Interviewer: How does the starting minibinder sit on its target, an ORF6C domain-containing protein from Brevibacillus?

The target sequence is MQPSVRTQVAISYVTPEAMKMTIRFLEQFKQMREKLNQNKVVPLNDRQTIIQSLKLTAEMAEEMEEVKSLTETHGQKLTELEYKVERQITLDSGQQRNLQKAIARKVYELEIDQERRSELFRQLHREIKDRWGVSSYKDVRRKELEQVLRYVDAWMPRKVS

The binder starts as SKKALKKANKQVKKEHKKFMKAIKKAIKALENGDGSASVMSAIQKVARAMENYLAARPVSFLVSLQ

Designer: Its two helices lie against a mostly helical surface. The first covers target Leu54, Ala58 and Ala61, while the second runs along target Phe25, Phe29 and Leu36 and also reaches Glu65. All structures and outcomes here are computed predictions, not assay measurements.

Interviewer: What does Pro58Gln do, in the binder's second helix?

Designer: The proline grazes target Val14. The variant is predicted to bind more tightly and becomes the parent. Gln58 finds no lasting partner, but binder Arg57 gains contacts with target Lys68 and the Met64 backbone. Removing proline may relax the helix.

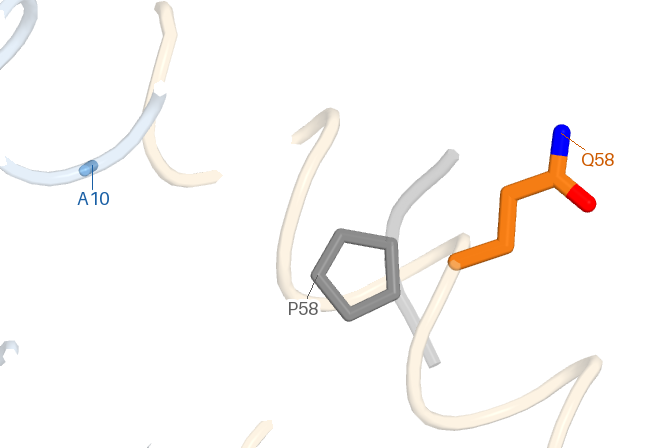
Pro58Gln near target Ala10, with the old side chain gray, the new one orange and target residues blue. Dashes in these pictures mark polar contacts in a single prediction; the text goes by what most predictions agree on, which may be fewer bonds.

Interviewer: And Asn9Ala with Tyr53Glu?

Designer: Asn9 hydrogen-bonds to target Lys68 and Glu72, and Tyr53 to Glu65. Predicted binding is far weaker. Ala9 loses those bonds, and Glu53 puts negative charge beside target Glu65. Either swap could be responsible.

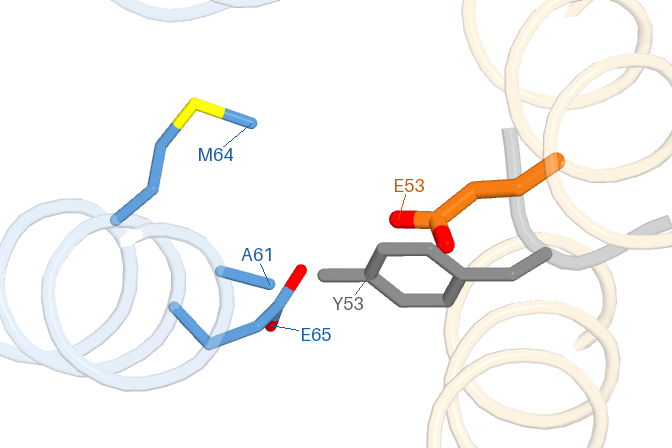
Tyr53Glu with target Ala61, Met64 and Glu65.

Interviewer: What about Tyr53Trp?

Designer: The tyrosine both packs against and bonds to target Glu65. Predicted binding hardly changes. Tryptophan keeps the bond and spreads over target Ala61 and Met64, but binder Arg57 loses its recent contacts, perhaps cancelling the gain.

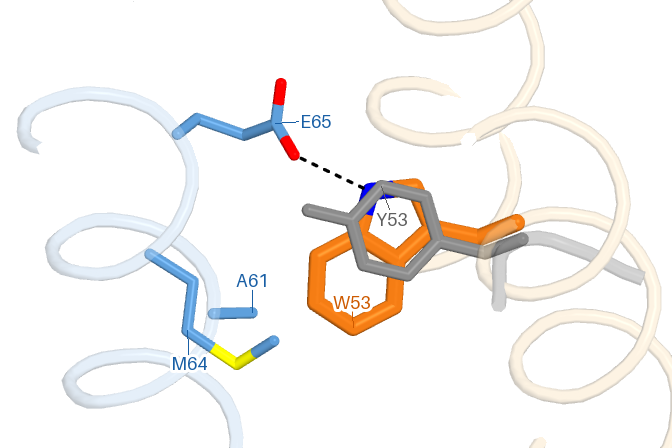
Tyr53Trp with target Ala61, Met64 and Glu65.

Interviewer: And Phe61Trp, near the binder's end?

Designer: Phe61 only brushes target Ala10 and Ile11. The variant is predicted to bind about as well as the parent. Trp61 rests on target Tyr13, an edge contact that seems to add little.

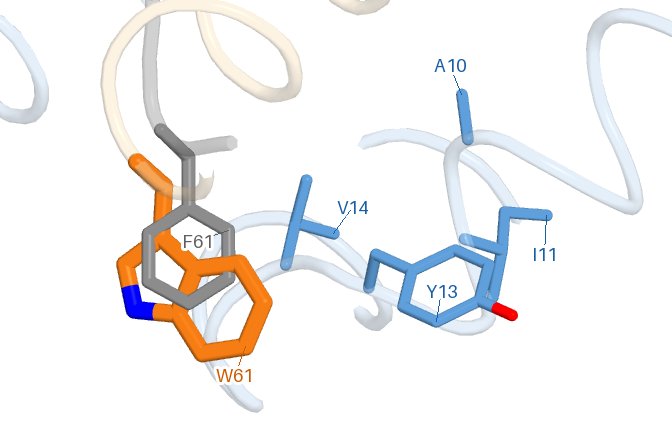
Phe61Trp with target Ala10, Ile11, Tyr13 and Val14.

Interviewer: How does Ala29Val with Arg57Met fare?

Designer: Ala29 has no stable contact, whereas Arg57 forms a salt bridge with target Glu65 and touches Met64 and Lys68. This pair is predicted to bind more weakly. Val29 skims target Arg47, and Met57 retains only Lys68. Losing the salt bridge is a plausible cause, though the swaps are not separated.

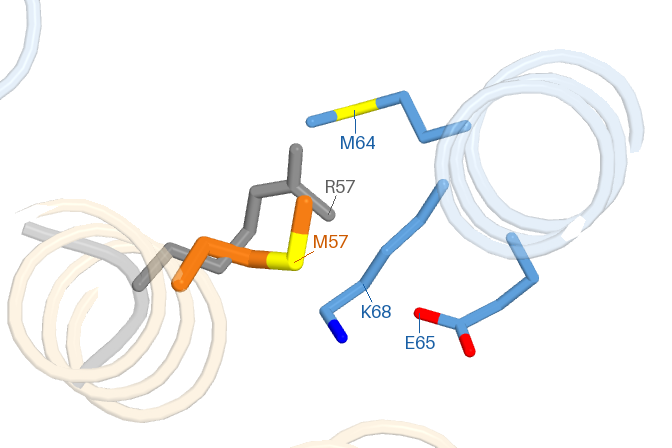
Arg57Met with target Met64, Glu65 and Lys68.

Interviewer: What of His16Gln and Leu30Asn, in the first helix?

Designer: His16 lies against target Ala61 and Glu65, and Leu30 against Arg47, Ile50 and Ile51. The prediction is much weaker binding, with a shifted pose. Gln16 keeps only target Glu65, and Asn30 only Ile51. A polar amide probably suits that greasy patch poorly, although Gln16 may contribute.

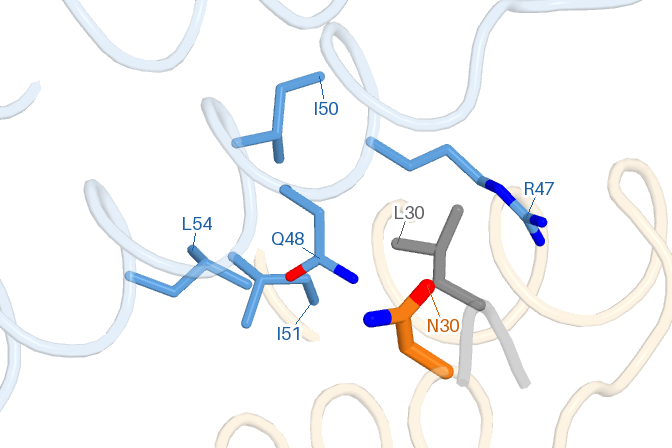
Leu30Asn with target Arg47, Ile50, Ile51 and Leu54.

Interviewer: Suppose His16Phe comes with Met50Phe?

Designer: His16 has those same partners, and Met50 sits on target Phe25 and Leu26. Predicted binding stays level. Phe16 adds target Glu62, while Phe50 trades Leu26 for Thr22, so the rings may mostly replace existing packing.

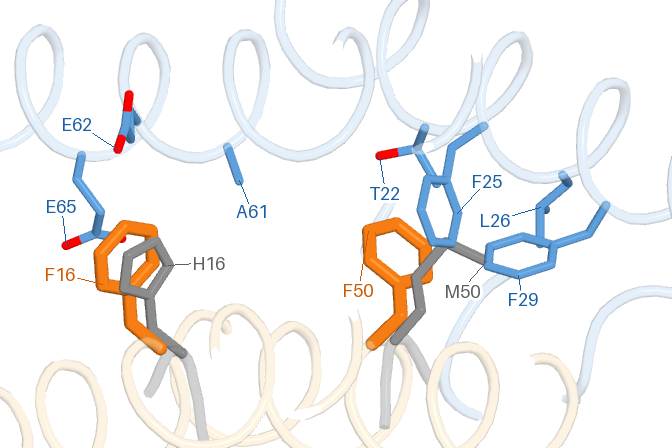
Met50Phe and His16Phe with target Thr22, Phe25, Leu26, Ala61, Glu62 and Glu65.

Interviewer: And Gly35Ser with Leu54Met?

Designer: Gly35, in the binder's loop, just reaches target Lys40, and binder Leu54 contacts target Thr22. No real change in binding is predicted. Ser35 stays marginal, and Met54 moves to target Ala18 and Met64, apparently an even exchange.

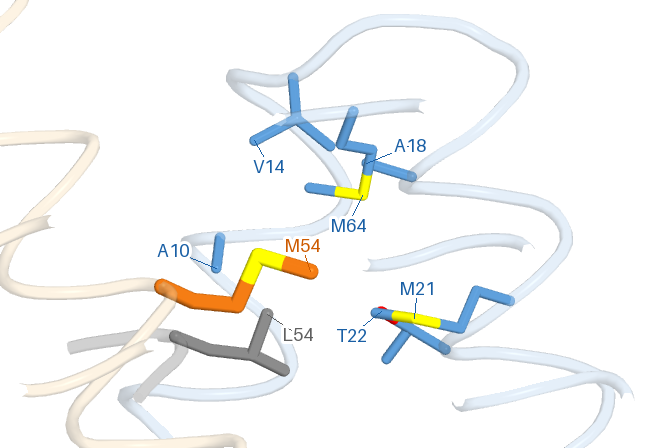
Leu54Met with target Ala18, Thr22 and Met64.

Interviewer: What does His16Phe do alone?

Designer: It replaces the histidine over target Ala61 and Glu65, and is predicted to bind much like the parent. The ring again adds target Glu62, but acidic neighbours may offer a nonpolar group little.

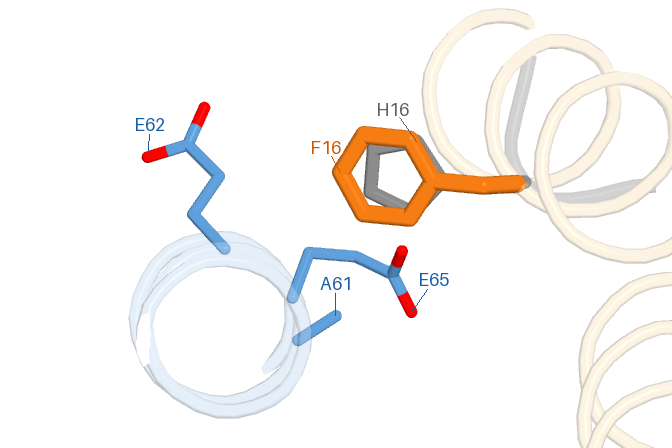
His16Phe with target Ala61, Glu62 and Glu65.

Interviewer: What if Met50Phe is paired with Tyr53Trp?

Designer: The old residues meet target Phe25 and Leu26, and Glu65, respectively. Together the swaps are predicted to bind more tightly, and both enter the parent. Phe50 contacts target Thr22, Phe25 and Phe29, while Trp53 covers Ala61 and Met64 and still bonds to Glu65. Neither helped in its earlier setting, so the two rings may work together to fill the interface.

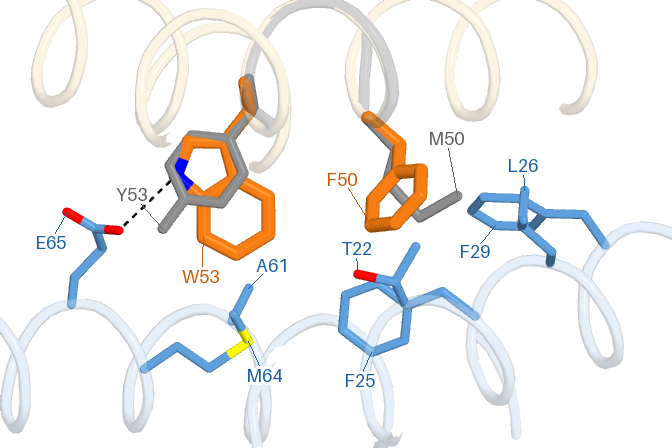
Met50Phe and Tyr53Trp with target Thr22, Phe25, Phe29, Ala61, Met64 and Glu65.

Interviewer: How about Ile27Phe with Phe61Tyr?

Designer: Ile27 rests on target Leu54, and Phe61 now grazes Tyr13 and Val14. This variant is predicted to bind far more weakly. Phe27 reaches target Ile51, Leu54 and Lys55, but binder Ile23 loses target Leu54 and Thr57. Tyr61 remains peripheral. The bulk at 27 may prop the helix away, though neither swap is isolated.

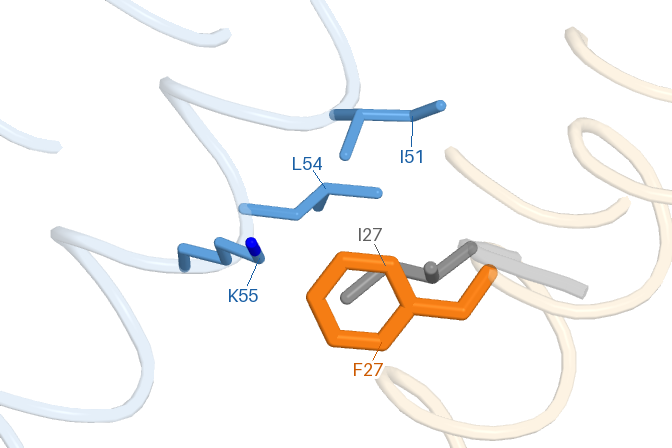
Ile27Phe with target Ile51, Leu54 and Lys55.

Interviewer: And Met40Arg with Ile43Thr?

Designer: Met40 leans on target Arg33 and Leu36, and Ile43 on Met32 and Leu54. Weaker binding is predicted. Arg40 only skims target Leu36 and Asn37, Thr43 touches Phe29 and Met32, and binder Ser36 loses its bonds to the backbone of target Asn39 and Lys40. Added polarity probably unsettles this nonpolar stretch.

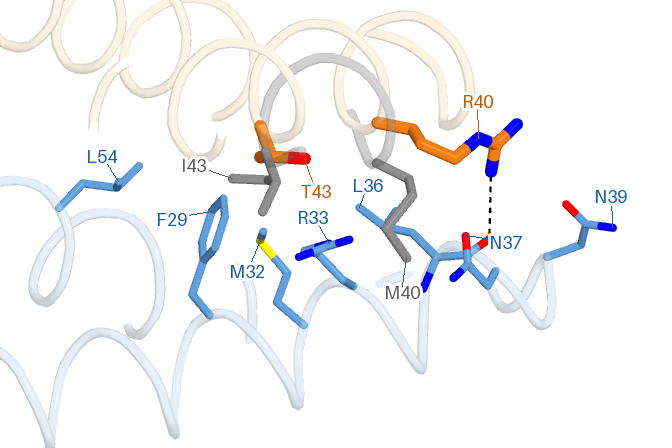
Ile43Thr and Met40Arg with target Phe29, Met32, Arg33, Leu36, Asn37 and Leu54.

Interviewer: What happens with Glu51Met and Leu54Met?

Designer: Glu51 has no consistent partner, and binder Leu54 touches target Thr22. The pair is predicted to bind more tightly and becomes the parent. Met51 packs against target Leu26, while Met54 makes only light contacts. Since Leu54Met changed little alongside Gly35Ser, the new nonpolar contact at 51 is the likelier cause, but that is an inference.

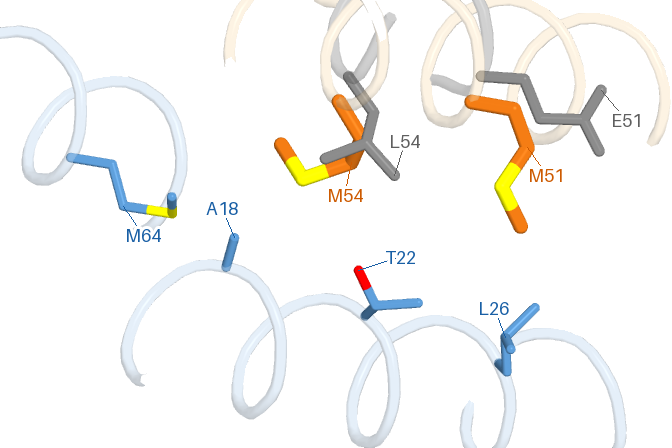
Leu54Met and Glu51Met with target Ala18, Thr22, Leu26 and Met64.

Interviewer: What about Phe50Leu with Gln58Pro?

Designer: Phe50 now covers target Met21, Thr22 and Phe25, while Gln58 brushes Ala10, Tyr13 and Val14. Binding is predicted to weaken. Leu50 loses target Met21, and Pro58 just grazes Tyr13. The smaller side chain and the restored proline could both cost something.

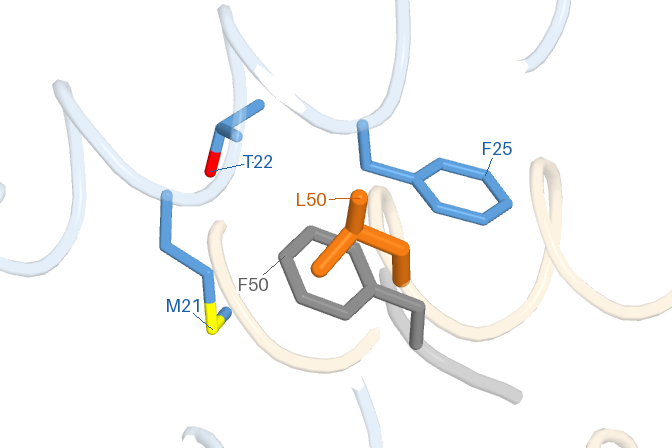
Phe50Leu with target Met21, Thr22 and Phe25.

Interviewer: And Glu31Arg with Ala47Leu?

Designer: Glu31 lightly touches target Ile51, and Ala47 faces Phe25 and Phe29. Predicted binding is essentially unchanged. Leu47 meets the same rings, while Arg31 brings positive charge near target Lys55. Both may be neutral, or they may offset each other.

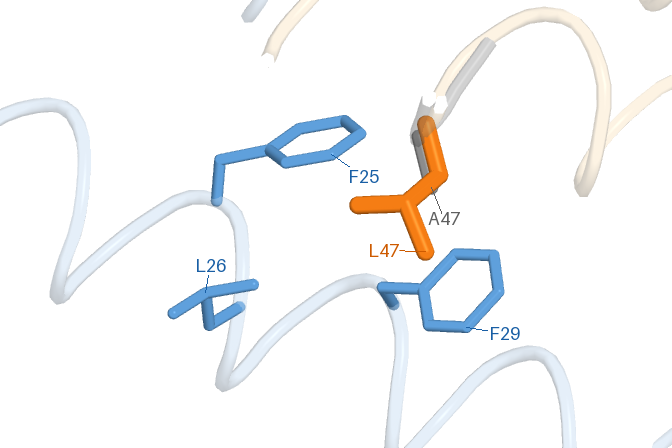
Ala47Leu with target Phe25, Leu26 and Phe29.

Interviewer: What does His16Thr do?

Designer: His16 now bonds to the backbone of target Ala61 and touches Glu62 and Glu65. The variant is predicted to bind about equally well. Thr16 keeps only target Glu65, but binder Met20 picks up Ala61, possibly compensating.

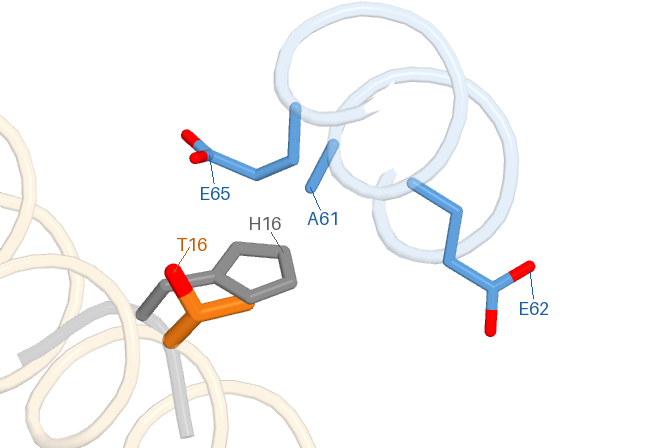
His16Thr with target Ala61, Glu62 and Glu65.

Interviewer: Which design comes out best overall?

Designer: The parent carrying Pro58Gln, Met50Phe, Tyr53Trp, Glu51Met and Leu54Met. It is predicted to bind far more tightly than the start, with a confidently modelled interface.

Its sequence is SKKALKKANKQVKKEHKKFMKAIKKAIKALENGDGSASVMSAIQKVARAFMNWMAARQVSFLVSLQ

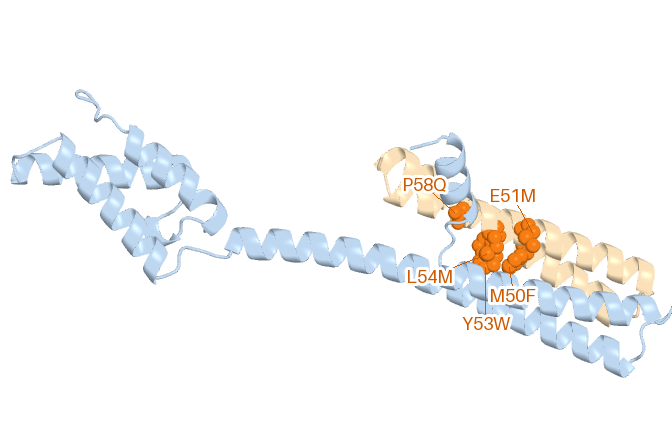
The final complex, with the target pale blue, the binder pale orange and side chains that differ from the start as orange spheres.

Interviewer: So what does this target want from a binder?

Designer: The predictions favor nonpolar packing along both helices. In the first, that means binder Phe19, Ile23, Ile27 and Leu30 against the target helix running from Arg47 to Ala61. In the second, it means Met40 and Ile43 near target Leu36 and Met32, Met51 on target Leu26, and paired aromatics at 50 and 53 over target Phe25 and Met64.

They also favor keeping the polar anchors: binder Ser36 at the target's loop backbone, Asn9 at Lys68 and Glu72, and Trp53 and Arg57 at Glu65. Binder position 16 tolerates varied side chains. Avoid proline at 58 and, on the evidence of paired swaps only, an acid at 53, a bulky ring at 27, and polar residues at 30, 40 and 43.